# Mutating a nanobody against a high-potential iron-sulfur protein

The target is the high-potential iron-sulfur protein from Oceanospirillum.

Target sequence: MDNNRRRVLLWTCTLPLIPFTSQWVYAAFPILSERSHEARLRSYRSNAYKGVKHPDYRQGQICHGCKLFNRIDFGCPVFPRSSVNPQGWCDRWQAR

Starting nanobody, numbered sequentially along the chain: EVQLVESGGGLVQAGGSLRLSCVASGIITDDNFLAWYRQPPGNERDWVATIGGSRIMYADSVKGRFTVSRDNAKNTLYLQMNSLEPEDTATYYCWDLDRDIWGQGTLVTVSS

Folding the sequences together gives this model.
């Protein structure tokens, strides 16, 4: 149940003795809002079941089936500070 | 081959509670993505909640009132619905996103 946190990559440029890795620290990012600036720039819709009005959209394309989707934390590099709905879509969708 | 069967719907007074079950005929694990949707009378199916990986997400309209859980030993997904309101009246469906299969639905009617 407690695996909803987004992995956080920690970079340090000075101390290599104990490398900081994302597997030691999980951070759960907030759910992406359709109304956010970032979402609108990518034509993000949180629920694609109803269809998406976008020339690049094809039925069945949802974040859950997207190459970029992180199945552990619902993350997506297109929205690096947010988690996305698995049934959503954006114009950067890529088939696995 | 795998089928999903919802149950637990019925008539309930506003403010009441119900627990819905979705039993899969196949194995479900923590890695499976499963969702609850609902279809109010005269409307399209609308998203309720999704569980998968390490996360559970809820629609804003149900946060704090509905809770999703699952029992992998019983291949069952649950939806606990509390503080029910008349607008929660709908047919509730479960969806297995990994297999792309839907259940037949269970009707919940919330009377005022």
């Amino acid at each position: 149940m407690d695996n909803n946190r987004r992995r956080v990559l920690l970079w340090t440029c000075t101390l290599p003795l104990i490398p900081f890795t994302s597997q030691w620290v999980y951070a759960a990012f907030p759910i992406l809002s359709e109304r956010s600036h970032e979402a609108r720039l990518r034509s993000y819709r949180s629920n694609a079941y109803k269809g998406v009005k976008h020339p690049d959209y094809r039925q069945g394309q949802i974040c859950h089936g997207c190459k970029l989707f992180n199945r552990i934390d619902f993350g997506c590099p297109v929205f690096p500070r947010s988690s996305v709905n698995p049934q959503g879509w954006c114009d950067r969708w890529q088939a696995r | 081959e795998v089928q999903l069967v919802e149950s637990g719907g019925g008539l309930v007074q506003a403010g009441g509670s119900l627990r819905l079950s979705c039993v899969a005929s196949g194995i479900i694990t923590d890695d499976n993505f499963l969702a609850w949707y609902r279809q109010p009378p005269g409307n399209e199916r609308d998203w309720v909640a999704t569980i998968g990986g390490s996360r559970i997400m809820y629609a804003d309209s149900v946060k704090g009132r509905f809770t999703v859980s699952r029992d992998n030993a019983k291949n069952t997904l649950y939806l606990q619905m509390n503080s029910l309101e008349p607008e929660d009246t709908a047919t509730y469906y479960c969806w297995d996103l990994d297999r792309d299969i839907w259940g037949q639905g269970t009707l919940v009617t919330v009377s005022s």

All structures and binding effects described here are computed, not measured.

1. What happens when the binder's CDR2 loop receives S54R and M57L? Result: the variant ranks higher and becomes the current lead. R54 keeps a backbone hydrogen bond and packing with target I72 but loses target N3 and N4. L57 still lies against target I31, F74 and N85, giving up S83 and V84. Leucine may suit this largely hydrophobic patch, though the contacts do not explain the gain.

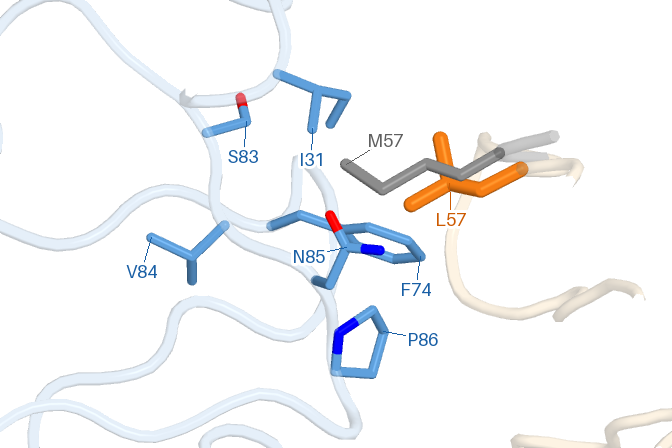
M57L near target I31, F74 and N85, with the old side chain gray, the new one orange and target residues blue. In every panel, a dashed line is a polar contact in that particular model; the description keeps to bonds found in a majority of the models.

2. How does the current lead fare with R54E and D98Y? Result: predicted binding is far weaker. E54 holds target I72 as arginine does. In CDR3, however, D98 has a hydrogen bond to target H64 and a salt bridge to target R71, whereas tyrosine only rests against H64. Losing those polar bonds is the likelier cause.

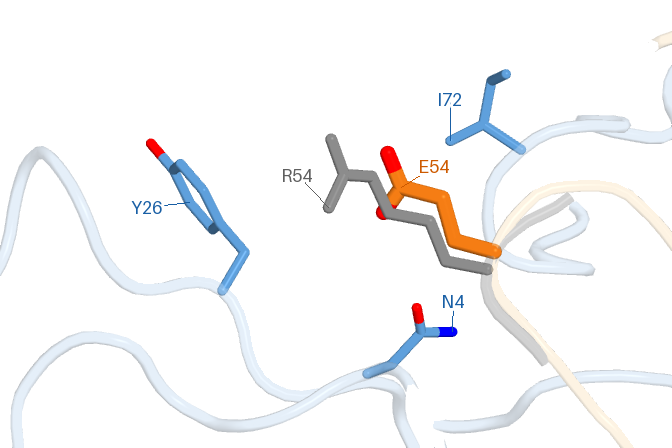
R54E beside target N4, Y26 and I72.

3. What about R54Y together with L97S? Result: this variant ranks far lower, and its position on the target is uncertain. In the current lead, R54 touches target I72, and L97 packs against target H64 and P86. Small, polar serine probably cannot replace that packing, although Y54 may contribute.

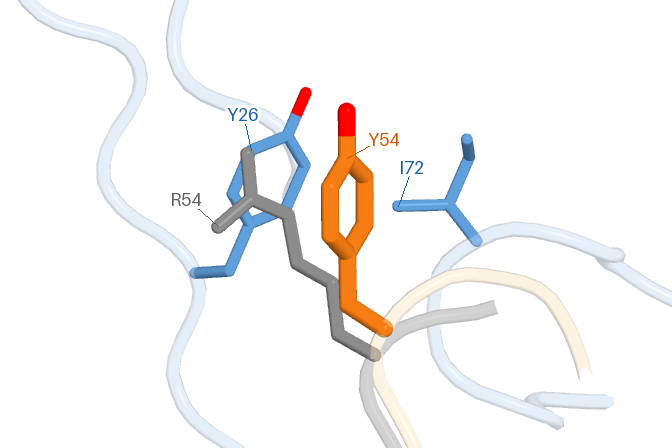
R54Y with target Y26 and I72.

4. Do L57V and D98I help or hurt? Result: they are predicted to impair binding greatly. V57 retains target I31 and F74 but not N85. I98 touches target H64 without either of aspartate's polar bonds. Binder D31 also loses its backbone bond to target R71, and binder D46 its salt bridge and packing with target K50. The missing carboxylate at 98 is again a suspect.

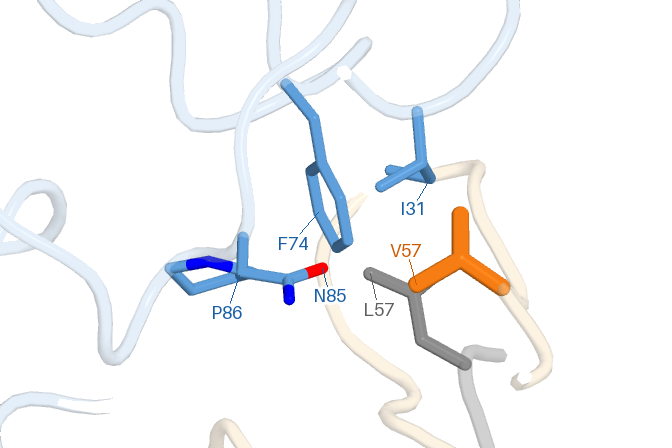
L57V among target I31, F74, N85 and P86.

5. What follows from F33L in CDR1 plus D98A? Result: a far poorer predicted binder, with no reliable placement. The current lead's F33 sits among target H64, F69, R71, F74 and P86, and D98 bonds to two of those residues. Alanine cannot make those bonds, so leucine at 33 need not be at fault.

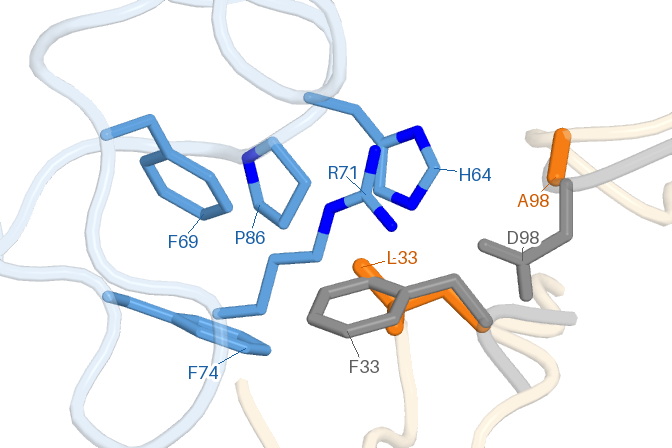
F33L and D98A with target H64, F69, R71, F74 and P86.

6. Where does a variant with D31N and L57Q rank? Result: lower than the current lead. N31 preserves the backbone bond to target R71. Q57 keeps target I31 and F74 and trades N85 for a hydrogen bond to S83. Binder E44 gains a salt bridge to target K50 and replaces binder D46 in packing against it. The new bonds may not repay the cost of putting an amide on a hydrophobic patch.

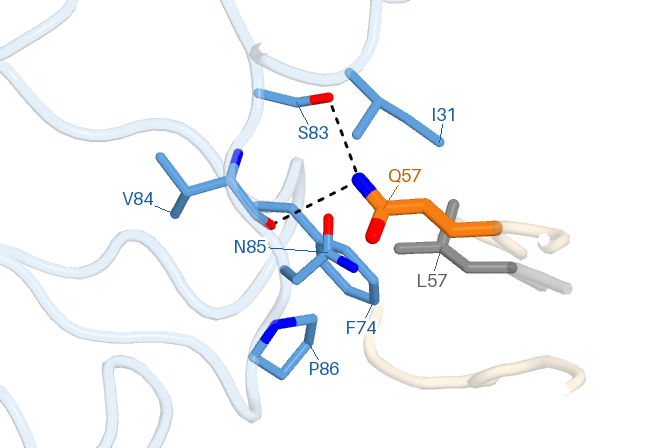
L57Q near target I31, F74, S83 and N85.

7. How do T50K and G52A affect the design? Result: predicted binding is much weaker, and no dependable complex emerges. In the current lead, T50 packs against target P86 and hydrogen-bonds to Q87, while G52 only grazes target R71 and F74. A long lysine or an added methyl group could crowd this region.

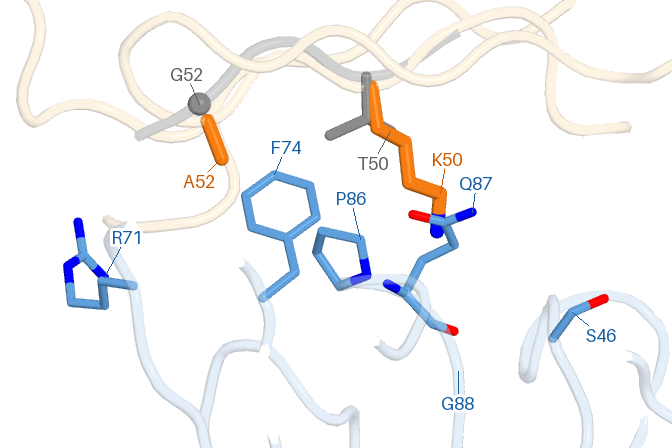
T50K and G52A, overlaid on the earlier design's pose, near target R71, F74, P86 and Q87.

8. What if R55L is paired with L97T? Result: the variant ranks far lower and cannot be placed with confidence. The current lead's R55 packs against target A28, D73 and F74 and hydrogen-bonds to target S83 and the backbones of F29 and D73. A leucine side chain offers no hydrogen bonds, and T97 may cover target H64 and P86 less well. Either loss could matter.

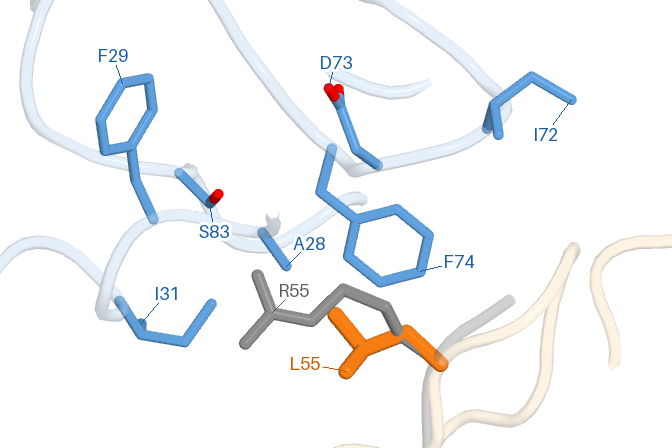
R55L amid target A28, F29, D73, F74 and S83.

9. How does L57V perform alongside L97D? Result: the pair is predicted to impair binding severely. V57 swaps target N85 for P86. D97 gains a hydrogen bond to target H64 but leaves P86. Binder Y37 moves its hydrogen bond from target N47 to Q87, and binder W95 loses target I62. A charge in leucine's nonpolar site plausibly costs more than the new bond returns.

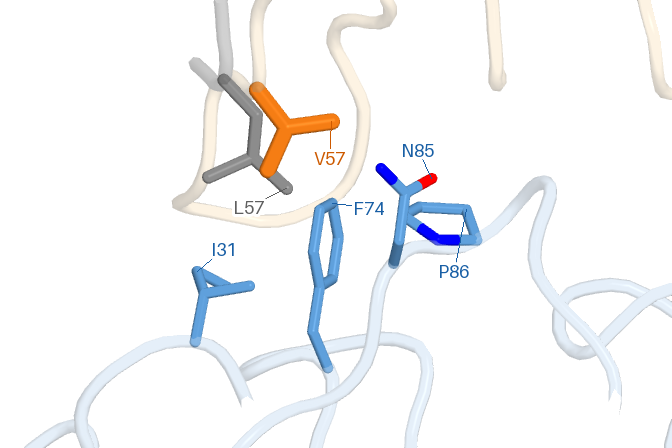
L57V facing target I31, F74, N85 and P86.

10. What do G53R and R55Y do together? Result: they give a much poorer predicted binder whose pose is unresolved. In the current lead, G53 just brushes target R71, I72 and F74. Arginine may not fit there, and tyrosine is unlikely to reproduce R55's bonds to target F29, D73 and S83.

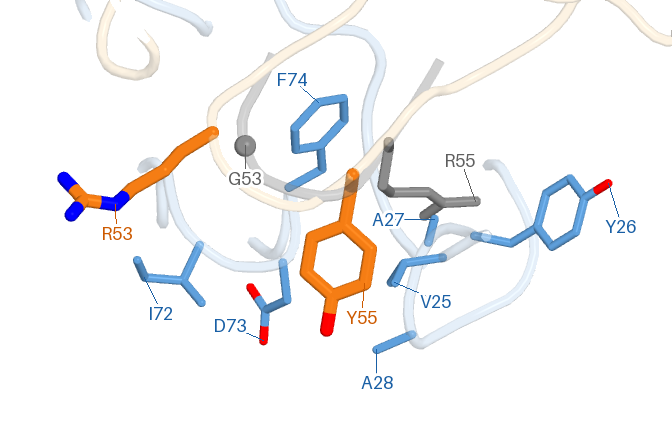
G53R and R55Y near target A28, I72, D73 and F74.

11. What is the effect of F33I with L57I? Result: predicted binding is stronger, and this variant becomes the current lead. I33 meets the same residues as phenylalanine, target H64, F69, R71, F74 and P86. I57 keeps target I31, F74 and N85, and binder T50 now reaches target F74. The branched side chains may allow a closer fit, but neither mutation can be credited alone.

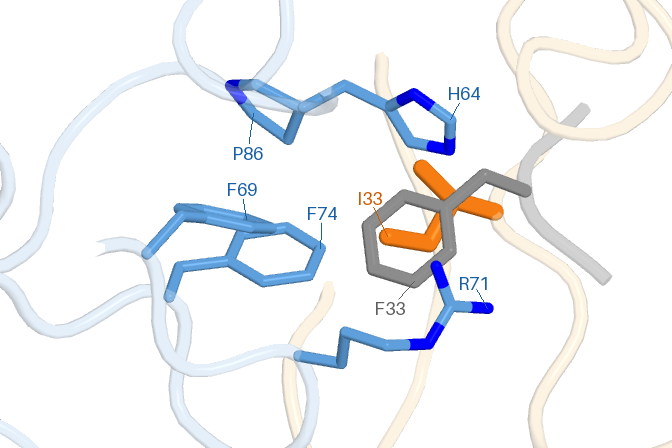
F33I among target H64, F69, R71, F74 and P86.

12. How does the design respond to L97H and D98W? Result: it ranks far lower, with no trustworthy bound arrangement. The rings replace a leucine that packs against target H64 and P86 and an aspartate that bonds to target H64 and R71. Extra bulk and lost negative charge are both plausible causes.

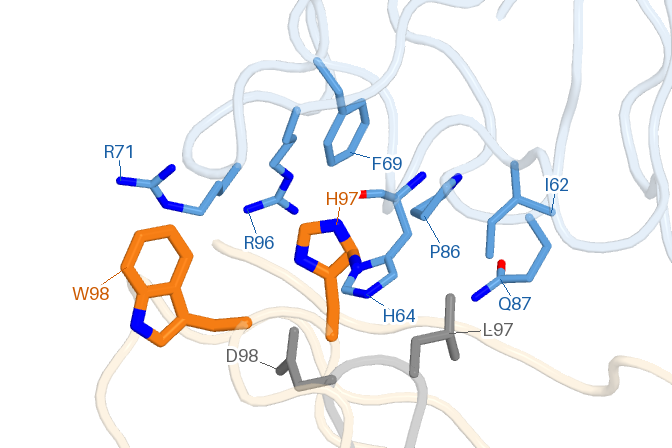
L97H and D98W near target I62, H64, R71 and P86.

13. What comes of R54N with I57V? Result: a better predicted binder, carried forward as the current lead. N54 keeps the backbone bond and packing with target I72, while V57 holds target I31 and F74 but releases N85. Target N47 gains a hydrogen bond from binder D46 and packing from binder W47, which may explain the gain. Valine's presence here suggests that its partner mutations drive the losses in variants 4 and 9.

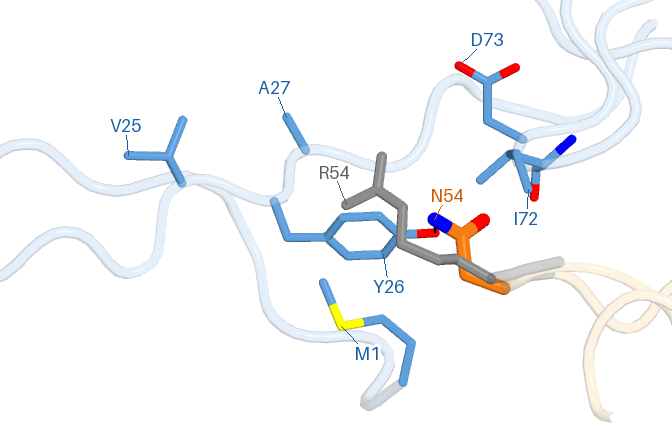
R54N beside target Y26, I72 and D73.

14. Which way do D31G and N54Y move the design? Result: predicted binding is weaker. G31 still bonds to target R71 through its backbone. Y54 touches target I72 but lacks the backbone bond, and binder T50 loses target F74. A shift in CDR2 may be responsible, though glycine could also loosen CDR1.

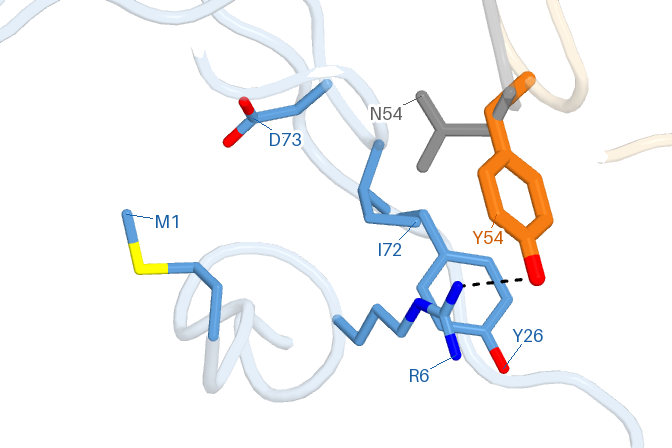
N54Y with target Y26, I72 and D73.

15. How do G52L and N54S compare with the current lead? Result: the variant ranks far lower, and its binding mode is uncertain. G52 lies at the edge of contact with target R71, I72 and F74, perhaps leaving no room for leucine. Serine seems the less likely cause, since in the starting design it bonds to target I72 as N54 does.

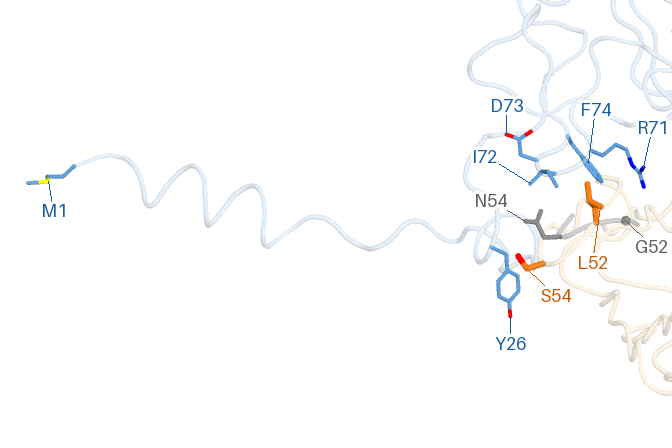
G52L and N54S near target R71, I72 and F74.

16. What happens with G53N and N54G? Result: the mutations are predicted to impair binding. Where glycine makes only faint contact, N53 bonds to the backbone of target R71 and packs against I72. G54, however, has no stable contact, and binder D46 loses its bond to target N47. The new contacts apparently fail to make up for these losses.

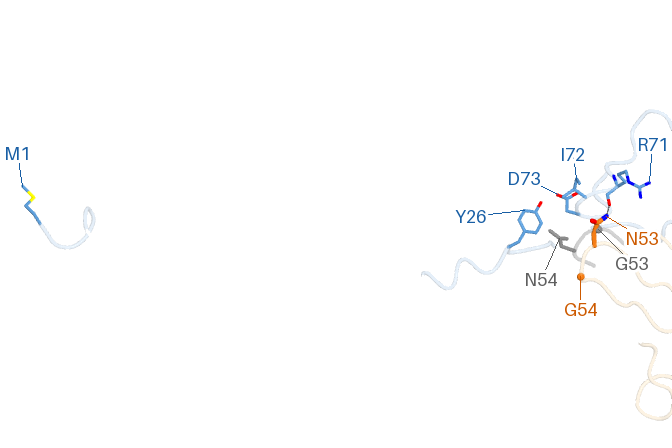
G53N and N54G beside target R71, I72 and D73.

The best design overall is variant 13, which carries F33I, S54N and M57V relative to the start. It ranks far higher than the starting nanobody, and its interface is predicted with confidence.

Final sequence: EVQLVESGGGLVQAGGSLRLSCVASGIITDDNILAWYRQPPGNERDWVATIGGNRIVYADSVKGRFTVSRDNAKNTLYLQMNSLEPEDTATYYCWDLDRDIWGQGTLVTVSS

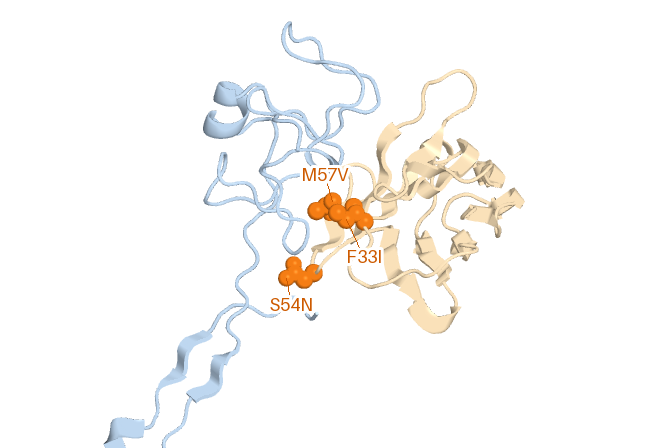
The final complex, with the target pale blue, the binder pale orange and side chains that differ from the start as orange spheres.

What does this target want from a binder? Because the mutations come in pairs, single-position preferences are inferences. The predictions favor branched hydrophobic side chains around target F74: isoleucine at binder position 33 and valine at 57. They favor leucine at 97 against target H64 and P86, aspartate at 98 for target H64 and R71, and arginine at 55 to bond with target F29, D73 and S83. Position 54 should keep its backbone bond to target I72, as asparagine does, and T50 its bond to target Q87. The binder's framework residues Y37, R45, D46, W47 and W102, none of them mutated here, complete the interface around target N47, Y49 and K50.

The predictions disfavor removing the charge at binder position 98 or 55, placing polar side chains at 97 or 57, and enlarging T50, G52 or G53.